# A nanobody on the strands of a bacterial lipocalin-like protein

The surface this nanobody covers is a stretch of β-strands and an adjoining loop on a bacterial lipocalin-like domain-containing protein. It mixes hydrophobic side chains with charged ones and accessible backbone.

Target sequence: MITAEDVHGTWRLTAVRAVDASGAPLPDPYGPVPMGRLVLRPDGRMIAMVSDGRTALPPGAVRAYASYCGNYVVEDATLKTLVDAAHLPSMVGTIAVRRLELHDGELSLLPPRQPDGRQHDLRWERAGPA

Starting nanobody: QVQLQESGGGLVQAGGSLRLSCAASGGTKDITVMAWFRQAPGKAREFAAGIFPLFRKTDYEDSVKGRFTISRDNAKNTMYLQMNSLKPEDTAVYYCAATDDEENVRVGDEDNMDYWGKGTQVTVSS

Predicted structure:
Amino acid sequence: MITAEDVHGTWRLTAVRAVDASGAPLPDPYGPVPMGRLVLRPDGRMIAMVSDGRTALPPGAVRAYASYCGNYVVEDATLKTLVDAAHLPSMVGTIAVRRLELHDGELSLLPPRQPDGRQHDLRWERAGPA
Amino acid sequence: QVQLQESGGGLVQAGGSLRLSCAASGGTKDITVMAWFRQAPGKAREFAAGIFPLFRKTDYEDSVKGRFTISRDNAKNTMYLQMNSLKPEDTAVYYCAATDDEENVRVGDEDNMDYWGKGTQVTVSS
């Protein structure tokens, strides 16, 4: 069972994958060069940011970006954050829920499936001390 | 279903203290928010203090901040409201409320609360 101690520290985003309701691959939500940081402190504070990390985007494109922070716990292999600031104002004051999977040092952070069944999988590698 | 029972109300002089208790029973492991609301005579019921037990995070209405302290004893499934420096305007029926909803829950929103106690009277005399 994954615990908070297992995931403390600073993580660097390596990939963001998406699949549809049937499990078939979809285009990567943050492009071919995602960039992000996830910091989970022992004091129960966290921050996450994720962005399309390409230096230049095609003309007219909007850079994909998401961020939030708050107090977190890990319960039943699930990261739960009481959000106090976020890129999306509707997240503030709510509980953000992400399932955790840890395999060979790679952390997968899985938000709930979207109403149409799409599932995102944010993949991270450790970038700093636990 | 979750059942809530308040106790600890009573008559107290201005400047005094009271401690309210809210005992929770039933399916209490899934409670995401517990809160105290109060209703003064002739007024709408209003938020006073709340707690997200899992996060040990508390929130207070501005008029009680610094005077009231909310806490929870997880072993007893009991929430407490320590009320210090009481004023006559704190006179009200105090209600314990809770919800087990995990989505879009805000502690100060009466409409988010699924479970309510019967209330306990607090009277602060001058």

Numbering is sequential along each chain, not by an antibody scheme. All structures and changes in binding here are predictions; none is measured. Each step edits the best design so far, called the template.

At the start, the binder's CDR2 residues F52, L54, F55 and K57 rest on the strands. In CDR3, E102 forms a salt bridge with target K80, and R106 hydrogen-bonds to the backbone of target V92.

## Where CDR2 and CDR3 meet the target

Step 1 is F55L/K57M, and computed binding goes down sharply. In the template, F55 lies against target N71, Y72, V73, K80, T81, L82 and I95, while K57 leans on target L82. The edited binder has no reliable placement, and the pair does not reveal which edit matters.

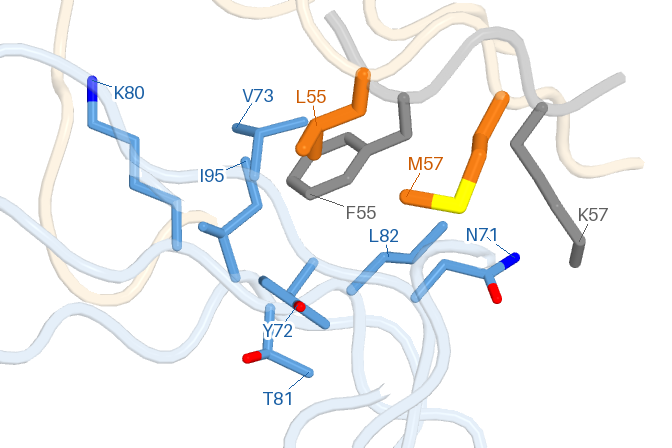
F55L/K57M near target N71, V73, K80, L82 and I95, with old side chains gray, new ones orange and target residues blue. In every panel, a dashed line is a polar contact in that particular model; the discussion ignores those that don't recur across predictions.

With F52W/N104L in step 2, the modelled interaction gets weaker. F52 contacts target L82, and N104 in CDR3 grazes target T94. Tryptophan adds bulk and leucine removes a polar amide; either could explain why the binding position becomes uncertain.

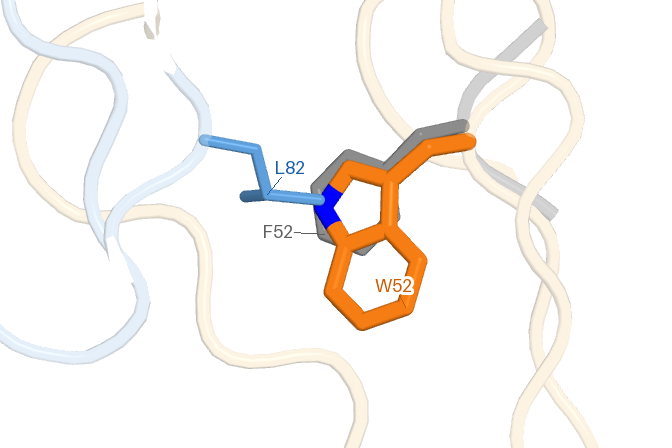
F52W beside target L82.

Step 3, N104Q, leaves computed binding about level. The longer amide brushes target I95 as well as T94, apparently too lightly to matter, and is not kept.

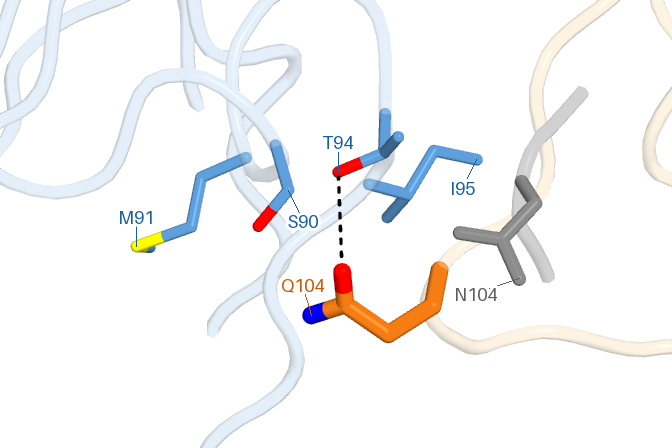
N104Q with target S90, M91, T94 and I95.

F52N, in step 4, is disfavored by the calculation. A small polar amide replaces the ring against target L82, and no dependable complex emerges. That leucine probably needs a sizeable hydrophobic partner.

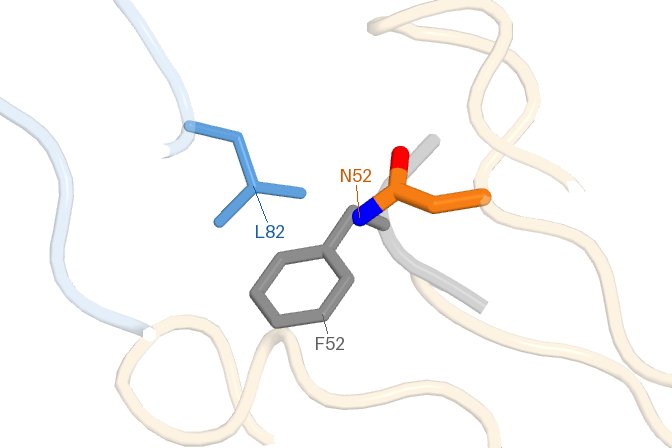
F52N beside target L82.

For L54N/K57L in step 5, the predicted effect is negative. The template's L54 covers target V73 and its K57 meets target L82, but the variant's position is unresolved. Asparagine is a poor match for valine, although the lysine edit may contribute.

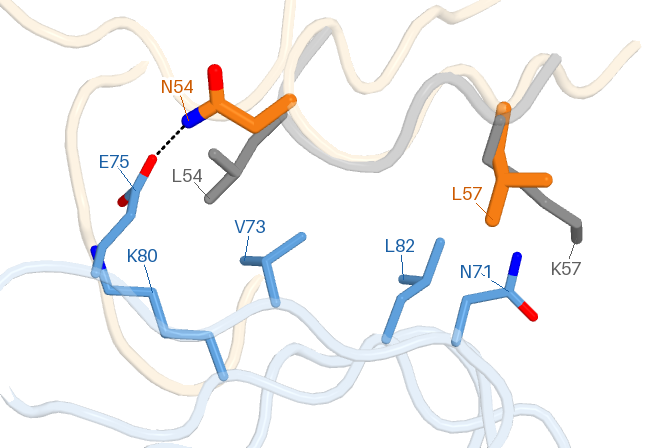
L54N/K57L with target N71, V73, E75, K80 and L82.

Step 6 brings R106H, with little change in the modelled interaction. Histidine gives up arginine's hydrogen bond and only skims target V92 and G93. The salt bridge from E102 to target K80 also goes, while binder V105 gains a backbone hydrogen bond with target G93. These changes may cancel, and the template stays.

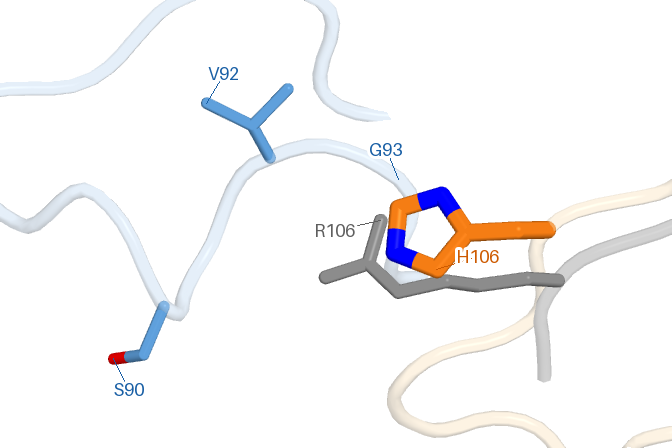
R106H with target S90, V92 and G93.

## The patch beneath binder F55

In step 7, F55V/R106N, computed binding falls steeply. Valine is much smaller than the ring spanning the strands, and asparagine lacks arginine's reach toward target V92. No clear binding mode remains. Since position 106 tolerated histidine, suspicion falls mainly on the valine.

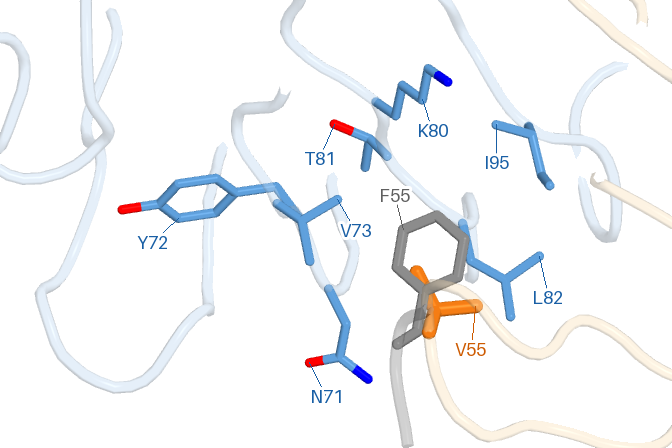
F55V with target N71, V73, K80, L82 and I95.

Step 8 is F55M, which the calculation strongly disfavors. Methionine is hydrophobic and fairly long, yet the model cannot settle where this binder sits. A flexible chain apparently cannot replace a flat ring between target V73, L82 and I95.

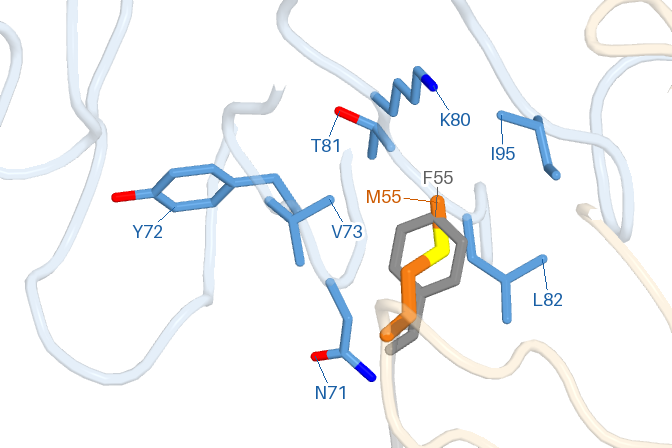
F55M with target N71, V73, K80, L82 and I95.

With F55L alone in step 9, the modelled interaction gets much weaker. The ring's contacts again give way to an uncertain placement. The leucine edit is therefore enough to account for step 1, without K57M.

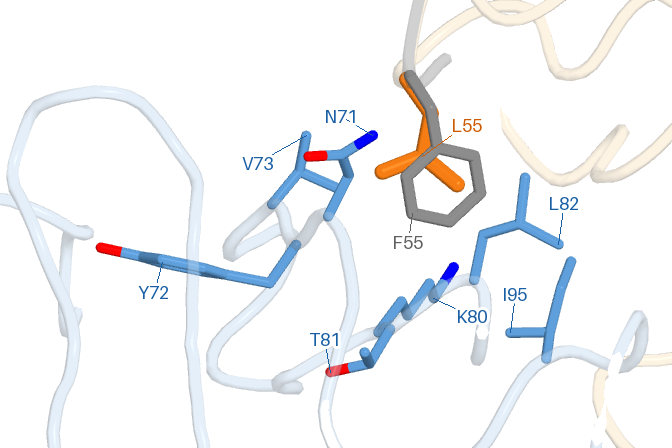
F55L with target N71, V73, K80, L82 and I95.

F55I/K57L, step 10, has a large negative predicted effect. Both positions adjoin target L82 in the template, and no trustworthy arrangement survives. The edits are not separated, but isoleucine fits the pattern: this patch seems to need phenylalanine's broad face, beyond mere hydrophobicity. The starting design remains the template.

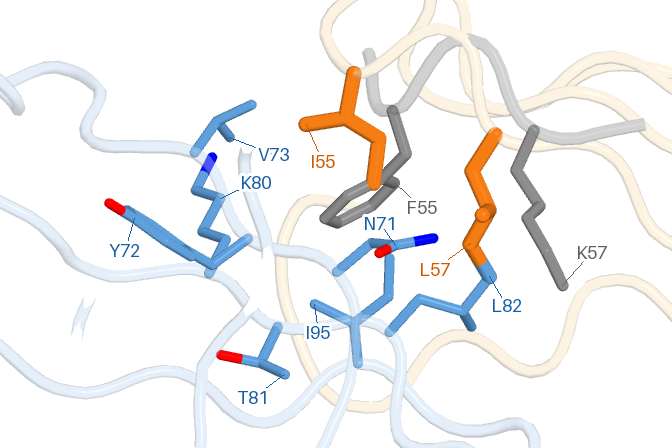
F55I/K57L with target N71, V73, K80, L82 and I95.

## The CDR2 flank and the body of CDR3

Step 11 combines K57V/N104V, and computed binding hardly moves. V57 keeps the contact with target L82 and adds N71, while V104 grazes target G93 instead of T94. The lysine's charge appears dispensable here, but neither edit is retained.

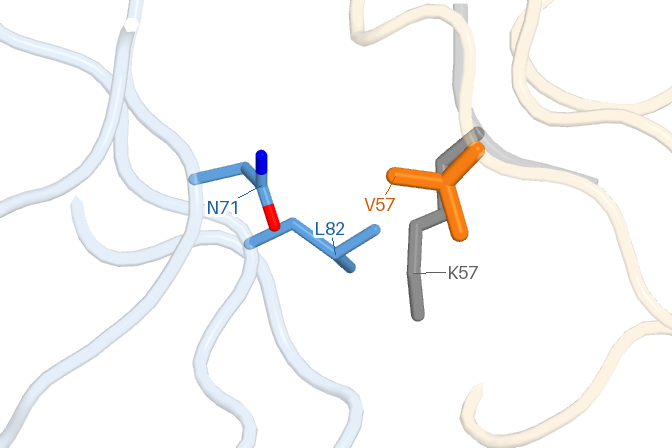
K57V with target N71 and L82.

In step 12, N112S makes the modelled interaction much stronger. Neither asparagine nor serine at this CDR3 position holds a lasting contact with the target. Elsewhere, binder E102 settles against target K80, V105 against target I95 and R106 against target G93. The smaller side chain may let the loop adopt a better-fitting shape, an indirect effect. This becomes the template.

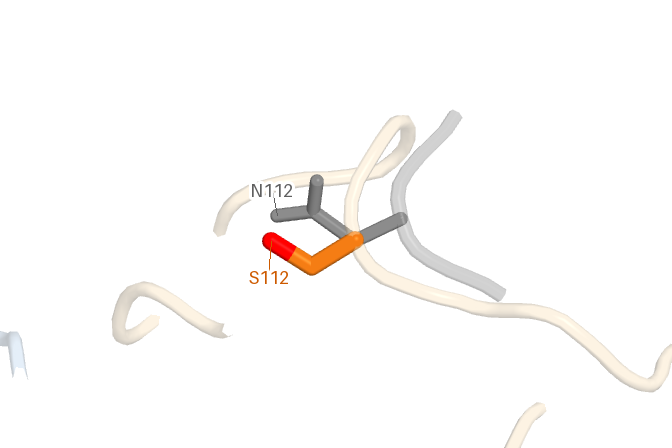
N112S, with no target residue close enough to be drawn.

Computed binding goes down with F52L in step 13. Leucine contacts target I95 instead of L82. Binder F55 gains contact with target V73, and E103 with target V97 and P112. However, F55 loses its backbone hydrogen bond to target N71, and E102 and V105 leave target I95. The ring at 52 may help hold both loops in position.

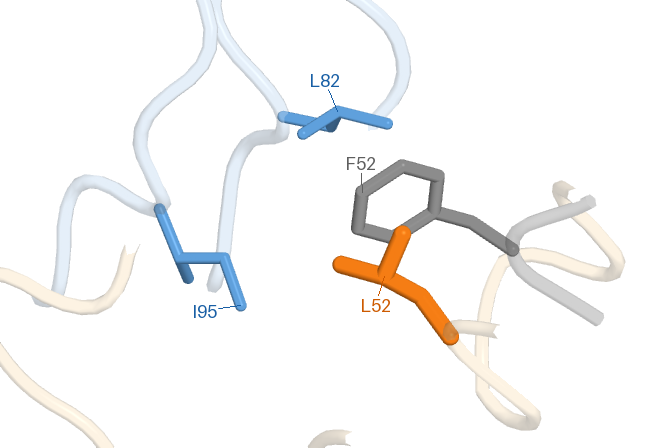
F52L with target L82 and I95.

Step 14, R56T/K57L, is heavily disfavored by the calculation. In CDR2, R56 brushes target N71, whereas threonine makes no consistent contact; L57 meets N71 instead of target L82. Although F55 gains target V73, its hydrogen bond to N71 disappears, as do contacts from E102 to target I95 and R106 to target G93. The interface seems to shift, but neither edit can be singled out.

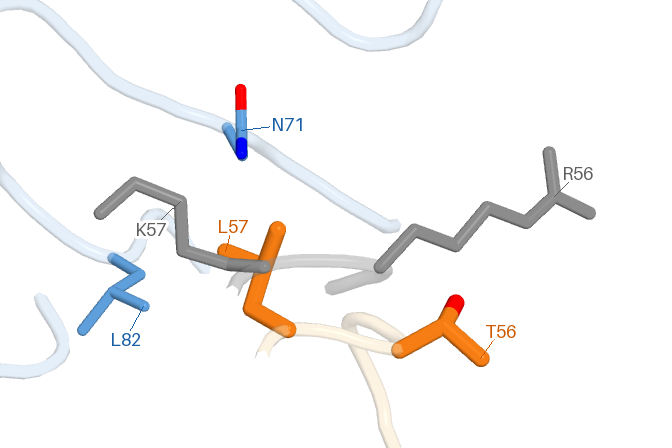
R56T/K57L with target N71 and L82.

## CDR1, CDR3 and the strand around target I95

For I31L/N104G in step 15, the predicted effect is positive. Position 31, in CDR1, has no lasting target contact before or after. N104 has none in this template, but G104 forms a backbone-to-backbone hydrogen bond with target I95, plausibly because glycine lets the loop approach closely.

Binder F52 also gains contact with target I95, and F55 with target V73. In exchange, F55's hydrogen bond to target N71 goes, E102 and V105 leave I95, and binder D30 nears the like-charged target E75. Both edits enter the template, their shares unresolved.

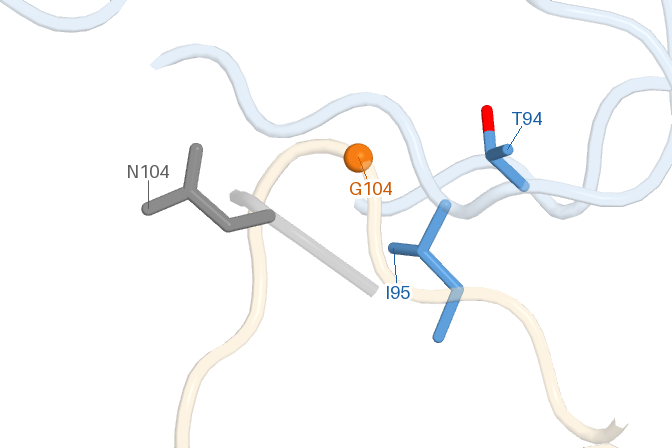
N104G with target T94 and I95, the old binder laid onto the new pose.

Step 16 is L54H/G104D, and the modelled interaction weakens greatly. Polar histidine replaces the leucine against target V73, and aspartate puts a charged side chain where glycine bonds to target I95. Either could be why no convincing complex is found.

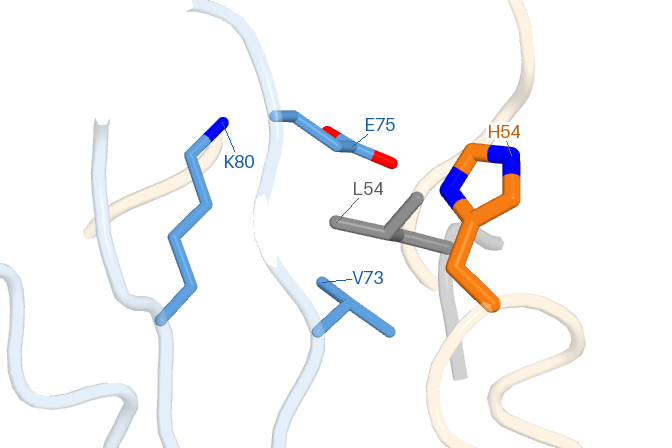
L54H with target V73, E75 and K80.

T32S/G108N, in step 17, is favored by the calculation. In CDR1, serine just reaches target I95, as threonine did, and position 108 in CDR3 stays without regular target contact. Binder V105 regains its fit against I95, perhaps through a loop adjustment, though the contacts do not show which edit helps. Both are carried forward.

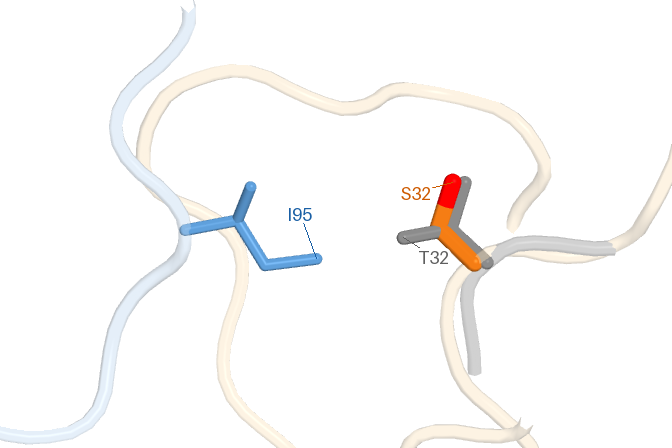
T32S beside target I95.

With G104F in step 18, computed binding drops a long way. Phenylalanine finds no stable contact, the backbone hydrogen bond with target I95 is lost, and binder V105 leaves that residue too. A side chain here probably prevents the close approach that glycine allows. The template keeps G104.

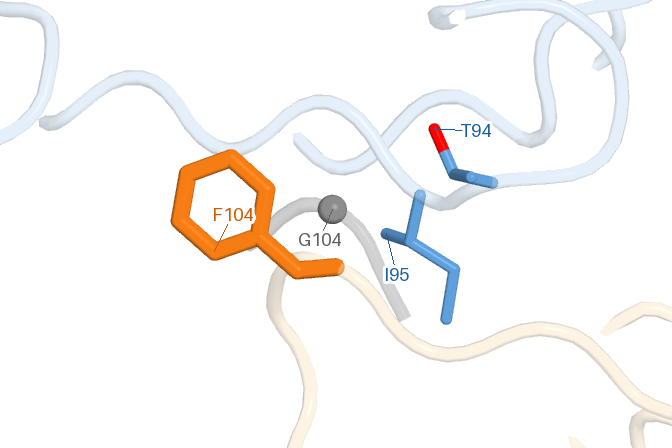
G104F with target T94 and I95.

## The whole interface

The best design is that of step 17, carrying I31L/T32S/N104G/G108N/N112S. Its predicted binding is far stronger than the start's, and its interface is modelled with confidence.

Final nanobody: QVQLQESGGGLVQAGGSLRLSCAASGGTKDLSVMAWFRQAPGKAREFAAGIFPLFRKTDYEDSVKGRFTISRDNAKNTMYLQMNSLKPEDTAVYYCAATDDEEGVRVNDEDSMDYWGKGTQVTVSS

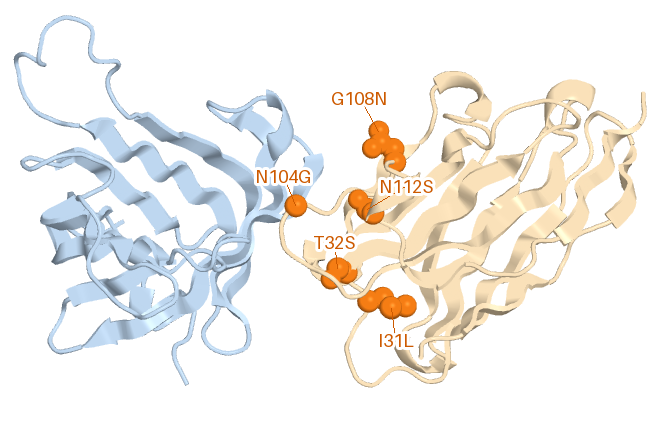
The final complex, target pale blue and binder pale orange, with side chains that differ from the start as orange spheres.

On the hydrophobic patch around target V73, L82 and I95, the predictions favor phenylalanine at binder 55, flanked by F52 and L54. Position 57 appears to accept lysine or valine against L82.

In CDR3, they favor close backbone pairing: G104 and V105 both hydrogen-bond with target I95. Around this pairing, binder E102 and E103 form salt bridges with target K80 and R98, and R106 bonds to the backbone of target S90 and V92. Serine at binder 112 gives a large predicted gain despite having no steady contact. Binder D30 and E102 remain near target E75, a possible repulsion that is untested.

The calculations argue against aliphatic replacements for binder F55, smaller side chains at 52 and bulk at 104 once the backbones pair. Polar residues at 54 also look unfavorable, though they appear only alongside other edits.